Scientist: What is the target?

Colleague: It is a TNase-like domain-containing protein from Verrucomicrobiota, possibly just one domain of it. The site is a set of strands bearing aromatic and aliphatic side chains, bordered by loops.

Scientist: The target sequence is: MSEQARGGVVKKVFLWLLFIGLVSGGWWAWQQPEIRQKVEDYRWYQENADPELYQSVQWWDGEIVKVLDGNWVYVKIQEGFVYALRIRGLEAPTLAVRLSDDTLELGQQAKAFLEELILKKPVRFQSIEMSDIRYGHGYVEFEGRTLVMDMIESGLARLKRSELTHLKRETLFALLDAERKAQADGLGVWAEGLDINWTVGDYSETEVVPAAE

The starting design, a 93-residue minibinder, is: MTDKDFTLTMSVIDKSVFEEKKKHAVKGDFGIPVDILMRIILNVNQLLIKYLKENGLGIPKYYDFRLVIEGDETFIIAYANGIFFQFKVKLKQ

Structure prediction before any mutation:
Amino acid sequence: MSEQARGGVVKKVFLWLLFIGLVSGGWWAWQQPEIRQKVEDYRWYQENADPELYQSVQWWDGEIVKVLDGNWVYVKIQEGFVYALRIRGLEAPTLAVRLSDDTLELGQQAKAFLEELILKKPVRFQSIEMSDIRYGHGYVEFEGRTLVMDMIESGLARLKRSELTHLKRETLFALLDAERKAQADGLGVWAEGLDINWTVGDYSETEVVPAAE
Amino acid sequence: MTDKDFTLTMSVIDKSVFEEKKKHAVKGDFGIPVDILMRIILNVNQLLIKYLKENGLGIPKYYDFRLVIEGDETFIIAYANGIFFQFKVKLKQ
Repeated sequence: MSEQARGGVVKKVFLWLLFIGLVSGGWWAWQQPEIRQKVEDYRWYQENADPELYQSVQWWDGEIVKVLDGNWVYVKIQEGFVYALRIRGLEAPTLAVRLSDDTLELGQQAKAFLEELILKKPVRFQSIEMSDIRYGHGYVEFEGRTLVMDMIESGLARLKRSELTHLKRETLFALLDAERKAQADGLGVWAEGLDINWTVGDYSETEVVPAAE
Repeated sequence: MTDKDFTLTMSVIDKSVFEEKKKHAVKGDFGIPVDILMRIILNVNQLLIKYLKENGLGIPKYYDFRLVIEGDETFIIAYANGIFFQFKVKLKQ
């Protein structure tokens, strides 16, 4: 056998072994749930993200003066003016209507958590939609990070991904990971055997005002 | 008052005028960019508070703010401390 012919056979066998190794390693890597999840998250981000969305929307300073439930807060922006704000990017068990005993119990826990965290404290917020002069939907930051993270880490809300497409990849992926950890740890709404209804209530019809003068 | 995007003209109105305008209050799609609308509302609140203080009235516990569209005209109407207000909103182009 000539040295050229033997050298060609050795190279062919070596290239096949390299190919088999890469395919086997790729198949093994894909079987790892963590790697598959990261690839799926990246694909979802590439298909859905719009990081320029809401970038020019103004941030306002305000003080939380009431927590209605895990979805809704009252923000005082000026003396005499309070704005009702639905926190975008999450869904917490509602207290606006009675749906199930578990929804009520976890809704009370979410409210109590938010009260302890932000009641009477400054926040920054964006208003994305206004359904009335007195109320709308938007994003809230507390102490330099999205309030959605605090709720998700505690297992007191789930992510609403359709409202998170404007986030930077790192921030969105941190939220996804935090939700999965809360689920794995069985926190709050993720405890076994709960009957949670994820309908977000609407407080605009109940217009609660101080007694008339 | 004048902002880069709008002007406001305040007047005190009768209860009957307020209740008639309230029938044309809009909910939802206001046709005004949210950031401009928020500035309008905050300026309306400032004018309302100034008026109340200048007339020796306390800080209101309750506002009844409504956005009203009558033909081509846009108003915010408000009720505070027994007084009915109208704010004519003129958007700049």

How do they meet?

Colleague: The binder's second helix lies across target W60, F81 and M130, with loops and strands contributing alongside. Every structure and binding outcome here comes from computation, with no experiment behind it.

Scientist: The first trial mutates the binder with I59N and Y63N. What do those loop residues touch?

Colleague: I59 rests against target E79, and Y63 against G80. Predicted affinity holds level, so the starting design remains the running best. N59 has no stable contact and binder K53 loses its salt bridge to E79, while N63 forms hydrogen bonds with G80 and R134. Gains and losses may cancel.

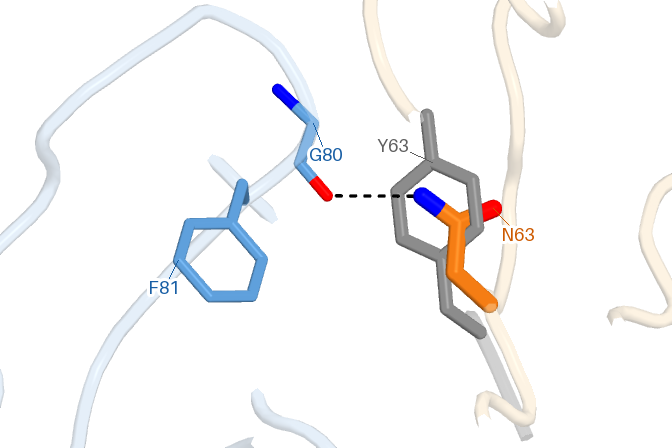
Y63N beside target G80 and F81, with the old side chain in gray, the new one in orange and target residues in blue. Here and below, any dashes link polar atoms that lie close in one sampled model; the discussion ignores those that don't recur across predictions.

Scientist: What about F65M, in the binder's third strand?

Colleague: F65 contacts target F81 and I133. Computed binding goes up, and this becomes the running best. M65 keeps only I133, while binder Y63 trades its G80 contact for a backbone hydrogen bond to R134. A flexible methionine may let the neighboring loop settle better than a rigid ring does.

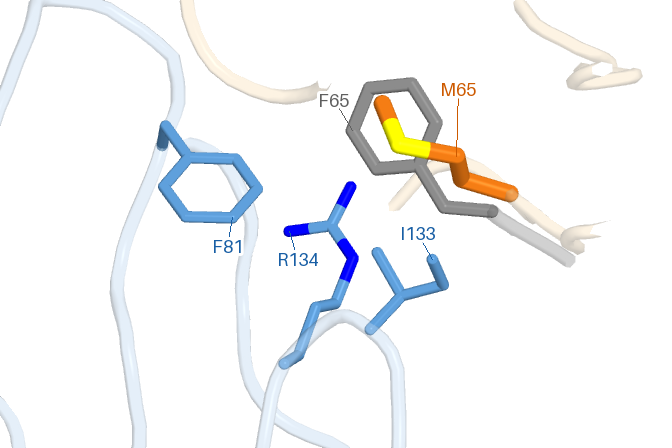
F65M with target F81, I133 and R134.

Scientist: And D35S with K53M, both in the second helix?

Colleague: D35 touches target V57 and Q58 and hydrogen-bonds to the Q58 backbone, while K53 pairs with E79. Predicted affinity falls sharply. S35 only grazes the target, and M53 makes no lasting contact. The salt bridge also vanishes in the first trial without a net cost, so I suspect D35S, though the mutations are not separated.

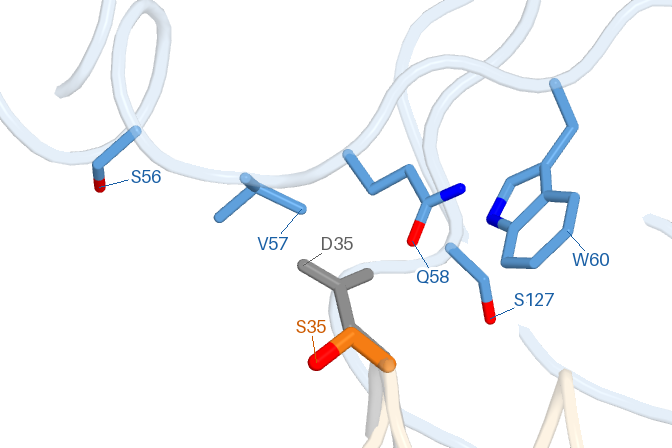
D35S with target S56, V57, Q58, W60 and S127.

Scientist: How do I41L and K61D fare together?

Colleague: I41, in the helix, meets target F81 and I133. K61, in a loop, touches P210 and shares a backbone hydrogen bond with A211. Predicted affinity rises, and both mutations join F65M in the running best. L41 also reaches M130, binder M38 gains F81, and M65 gains R134, while D61 hardly engages the target. Leucine suits helices and may fit this hydrophobic patch better, but either mutation could be responsible.

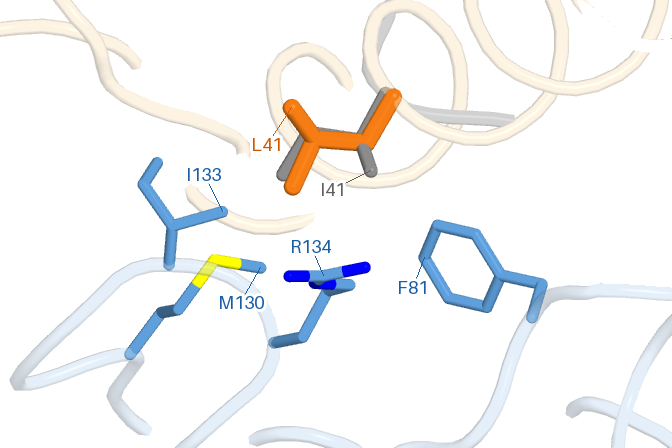
I41L with target F81, M130, I133 and R134.

Scientist: What does F30Y do?

Colleague: Binder F30 sits in a loop against target M130, D132 and I133. Computed binding is essentially unchanged, so the mutation is not kept. Y30 hydrogen-bonds to D132 and the I133 backbone but gives up M130. The new bonds may only repay the lost packing and the cost of taking a hydroxyl out of water.

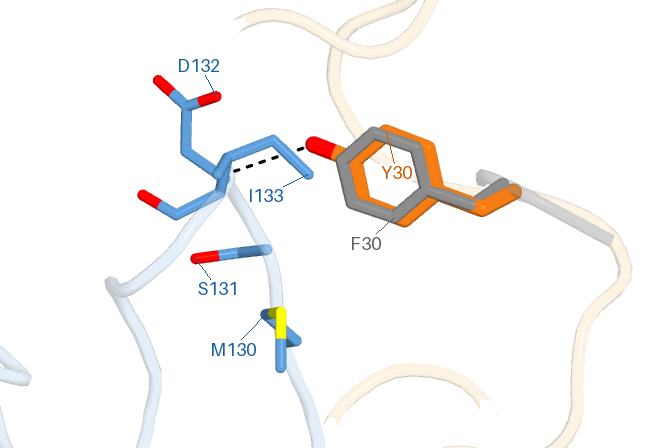
F30Y with target M130, S131, D132 and I133.

Scientist: Suppose the helix carries N45R.

Colleague: N45 hydrogen-bonds to target Q78 and the E79 backbone, and leans on F81. Computed binding goes down steeply. R45 retains F81 but neither bond, and binder L42 and Q46 lose contacts with I77 and Q78. Arginine is probably too long to serve polar partners so close to the helix.

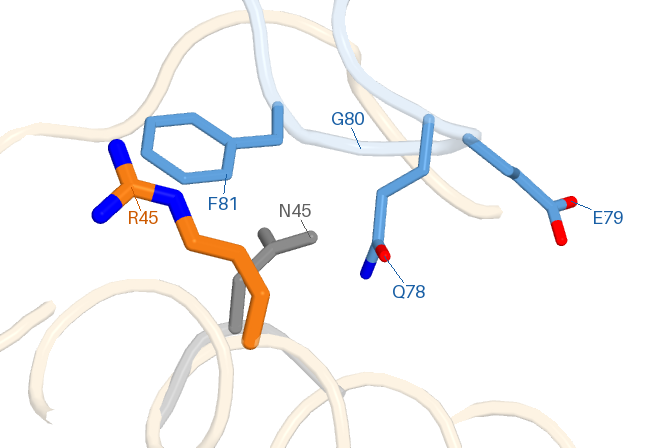
N45R with target Q78, E79, G80 and F81.

Scientist: What happens with M38I and Y63E?

Colleague: M38 nestles among target W60, F81, Y83, F125 and M130, and the Y63 backbone bonds to R134. Predicted affinity stays about the same, and the running best stands. I38 holds only W60 and Y83, and E63 has no persistent partner. Binder Q46 gains a hydrogen bond to Q78 and binder P60 meets G80, which may compensate.

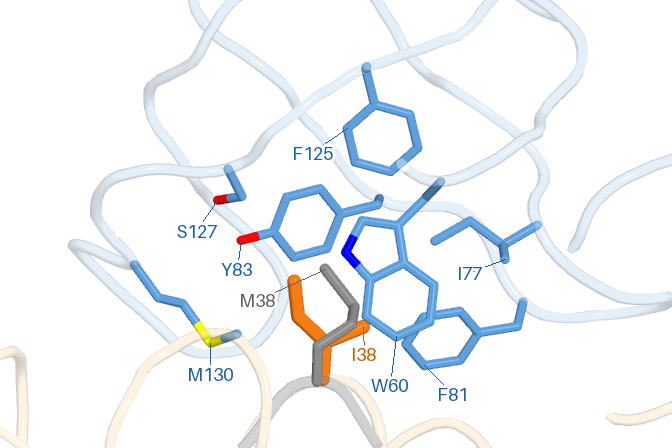
M38I with target W60, I77, F81, Y83, F125, S127 and M130.

Scientist: And D35Y with L67S?

Colleague: D35 has its hold on target V57 and Q58, and L67, in the third strand, touches I133. There is a large fall in predicted affinity. Y35 merely brushes Q58 and W60, without the backbone bond. S67 still meets I133, but binder F30 loses M130 and D132. Either the missing bond or a smaller, polar residue at 67 could be the cause.

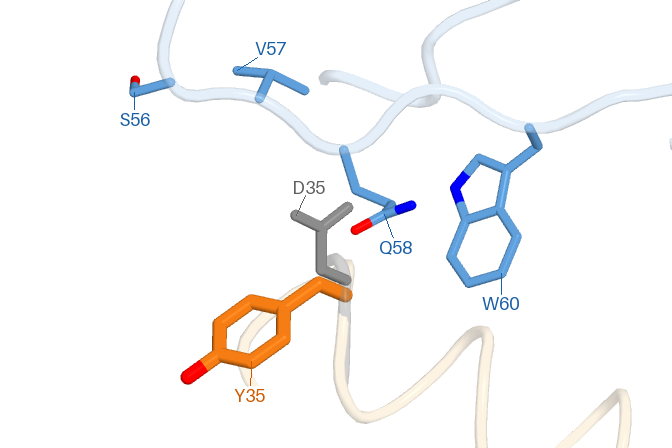
D35Y with target S56, V57, Q58 and W60.

Scientist: How about F30W with Y63E?

Colleague: F30 covers target M130, D132 and I133, and Y63 has its backbone bond to R134. Computed binding shows no real change, and neither mutation is carried forward. W30 keeps the same partners, while E63 only skims V208 and V209. Position 30 seems to accept different aromatic rings without profiting from extra size.

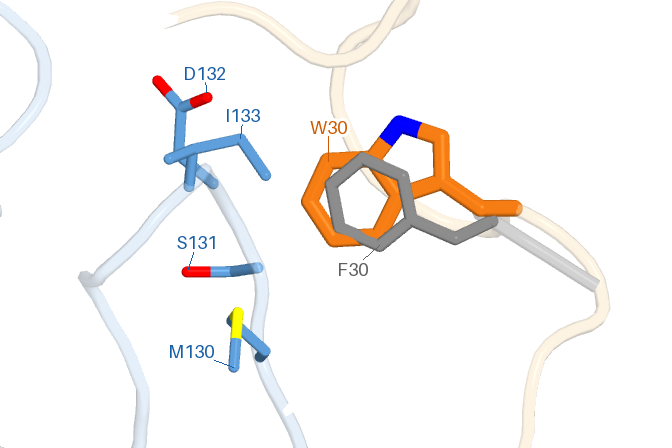
F30W with target M130, S131, D132 and I133.

Scientist: What follows from M38G?

Colleague: M38 fills the space between the target's aromatic residues and M130. Predicted affinity falls a long way. G38 scarcely reaches W60, binder D35 loses its bond to Q58, and V34 loses S127. Glycine likely leaves a cavity and loosens the helix, whereas isoleucine still supplies hydrophobic bulk.

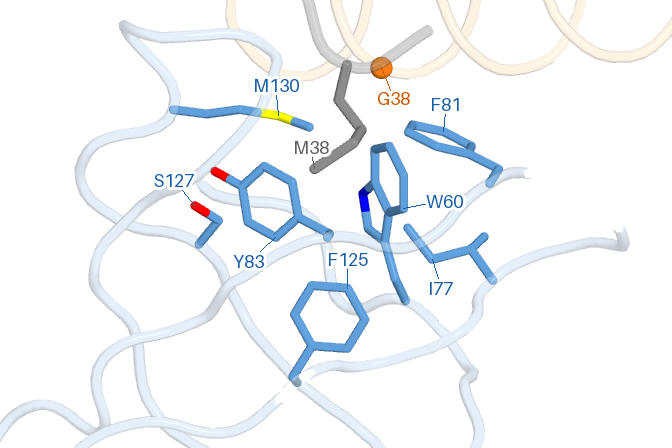
M38G with target W60, I77, F81, Y83, F125, S127 and M130.

Scientist: And Y63Q by itself?

Colleague: Y63 bonds to target R134 through its backbone. Computed binding holds steady, leaving the running best in place. Q63 loses that bond and has only a faint contact with V209. As with E63, binder Q46 bonds to Q78 and binder P60 meets G80, so this loop appears to have several comparable arrangements.

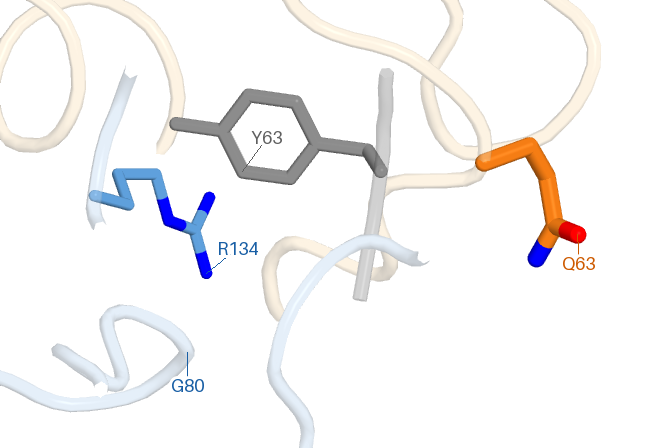
Y63Q with target G80 and R134.

Scientist: What does M38I do alone?

Colleague: It replaces the methionine spanning target W60, F81, Y83, F125 and M130. Predicted affinity hardly moves, so M38 stays. I38 keeps W60, Y83 and M130. A shorter hydrophobic side chain apparently suffices, even without reaching F81 or F125.

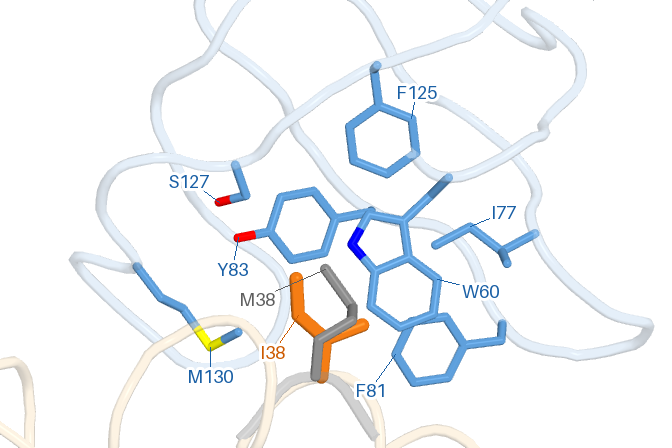
M38I with target W60, I77, F81, Y83, F125, S127 and M130.

Scientist: Now take D35Q with L67W.

Colleague: D35 bonds to the target's Q58 backbone and touches V57, while L67 contacts I133. Computed binding goes down, though less than with the other mutations at 35. Q35 still touches Q58 but bonds to the S127 backbone instead. W67 keeps I133, and binder M38 loses F81. The substitute bond may soften the loss, but tryptophan's share is unknown.

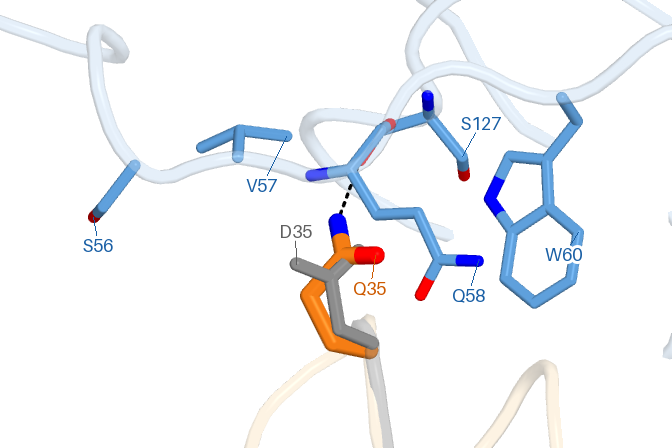
D35Q with target S56, V57, Q58, W60 and S127.

Scientist: What about L37Y and L41F in the helix?

Colleague: L37 touches target M130, and L41 touches F81, M130 and I133. Predicted affinity falls heavily. Both new rings keep those partners, yet binder F30 loses M130, D132 and I133. Added bulk from either or both may crowd the F30 loop away.

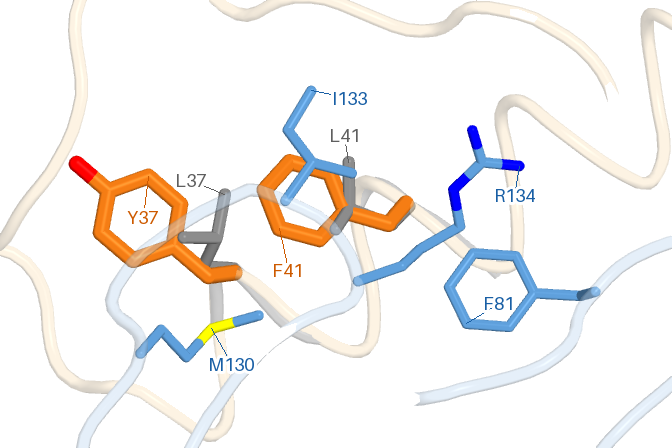
L41F and L37Y with target F81, M130, I133 and R134.

Scientist: How does N45H fare?

Colleague: N45 has its hydrogen bonds to target Q78 and E79, plus its F81 contact. Computed binding is about even, and N45 is retained. H45 loses the Q78 bond but keeps the one to the E79 backbone, and lies against Q78, G80 and F81. That backbone bond, or simply a more compact shape, may be what distinguishes it from arginine.

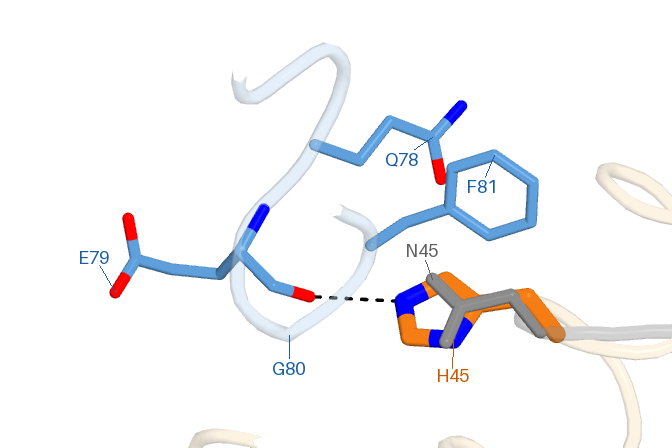
N45H with target Q78, E79, G80 and F81.

Scientist: And Y62F?

Colleague: Binder Y62, in a loop, rests against target R134 and P210. Predicted affinity is much the same, and the mutation is not adopted. F62 meets V82 and V209 instead, so the ring seems to find a comparable hydrophobic seat without its hydroxyl.

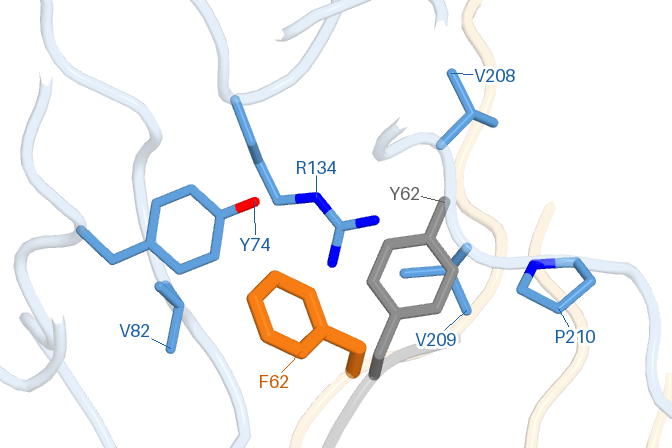
Y62F with target Y74, V82, R134, V208, V209 and P210.

Scientist: Which design is best overall?

Colleague: The one carrying I41L, K61D and F65M. Its predicted affinity is far above the starting design's, and its interface is modelled with confidence. Its sequence is: MTDKDFTLTMSVIDKSVFEEKKKHAVKGDFGIPVDILMRILLNVNQLLIKYLKENGLGIPDYYDMRLVIEGDETFIIAYANGIFFQFKVKLKQ

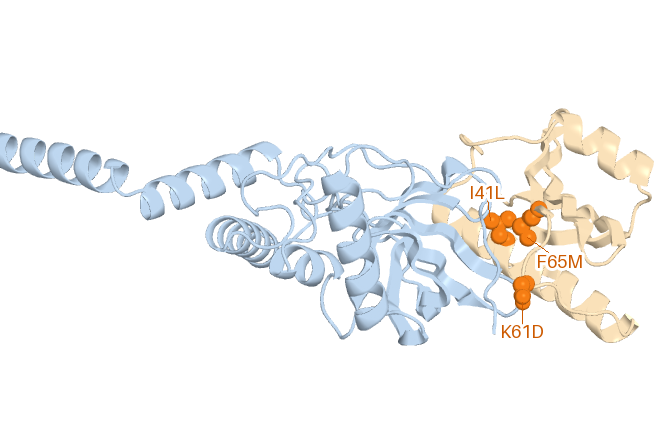
The final complex, with the target in pale blue, the binder in pale orange and side chains that differ from the start as orange spheres.

Scientist: So what does this target want from a binder?

Colleague: The predictions favor a helix laying aliphatic side chains across target W60, F81, Y83, M130 and I133. That means methionine or isoleucine at binder 38 and leucines at 37, 41 and 42, although 42 is never varied and 37 and 41 change only in paired mutations. Beside the helix, they favor methionine over phenylalanine at 65 and accept any of the aromatics tried at 30.

Polar residues flank this patch: asparagine or histidine at 45 for the target's E79 backbone, and probably aspartate at 35 for the Q58 backbone. Binder 62 and 63 tolerate the changes tried, and the K53 salt bridge looks dispensable. The predictions argue against glycine at 38, arginine at 45, large rings at 37 and 41 together, and replacing D35, though that last warning rests on paired mutations.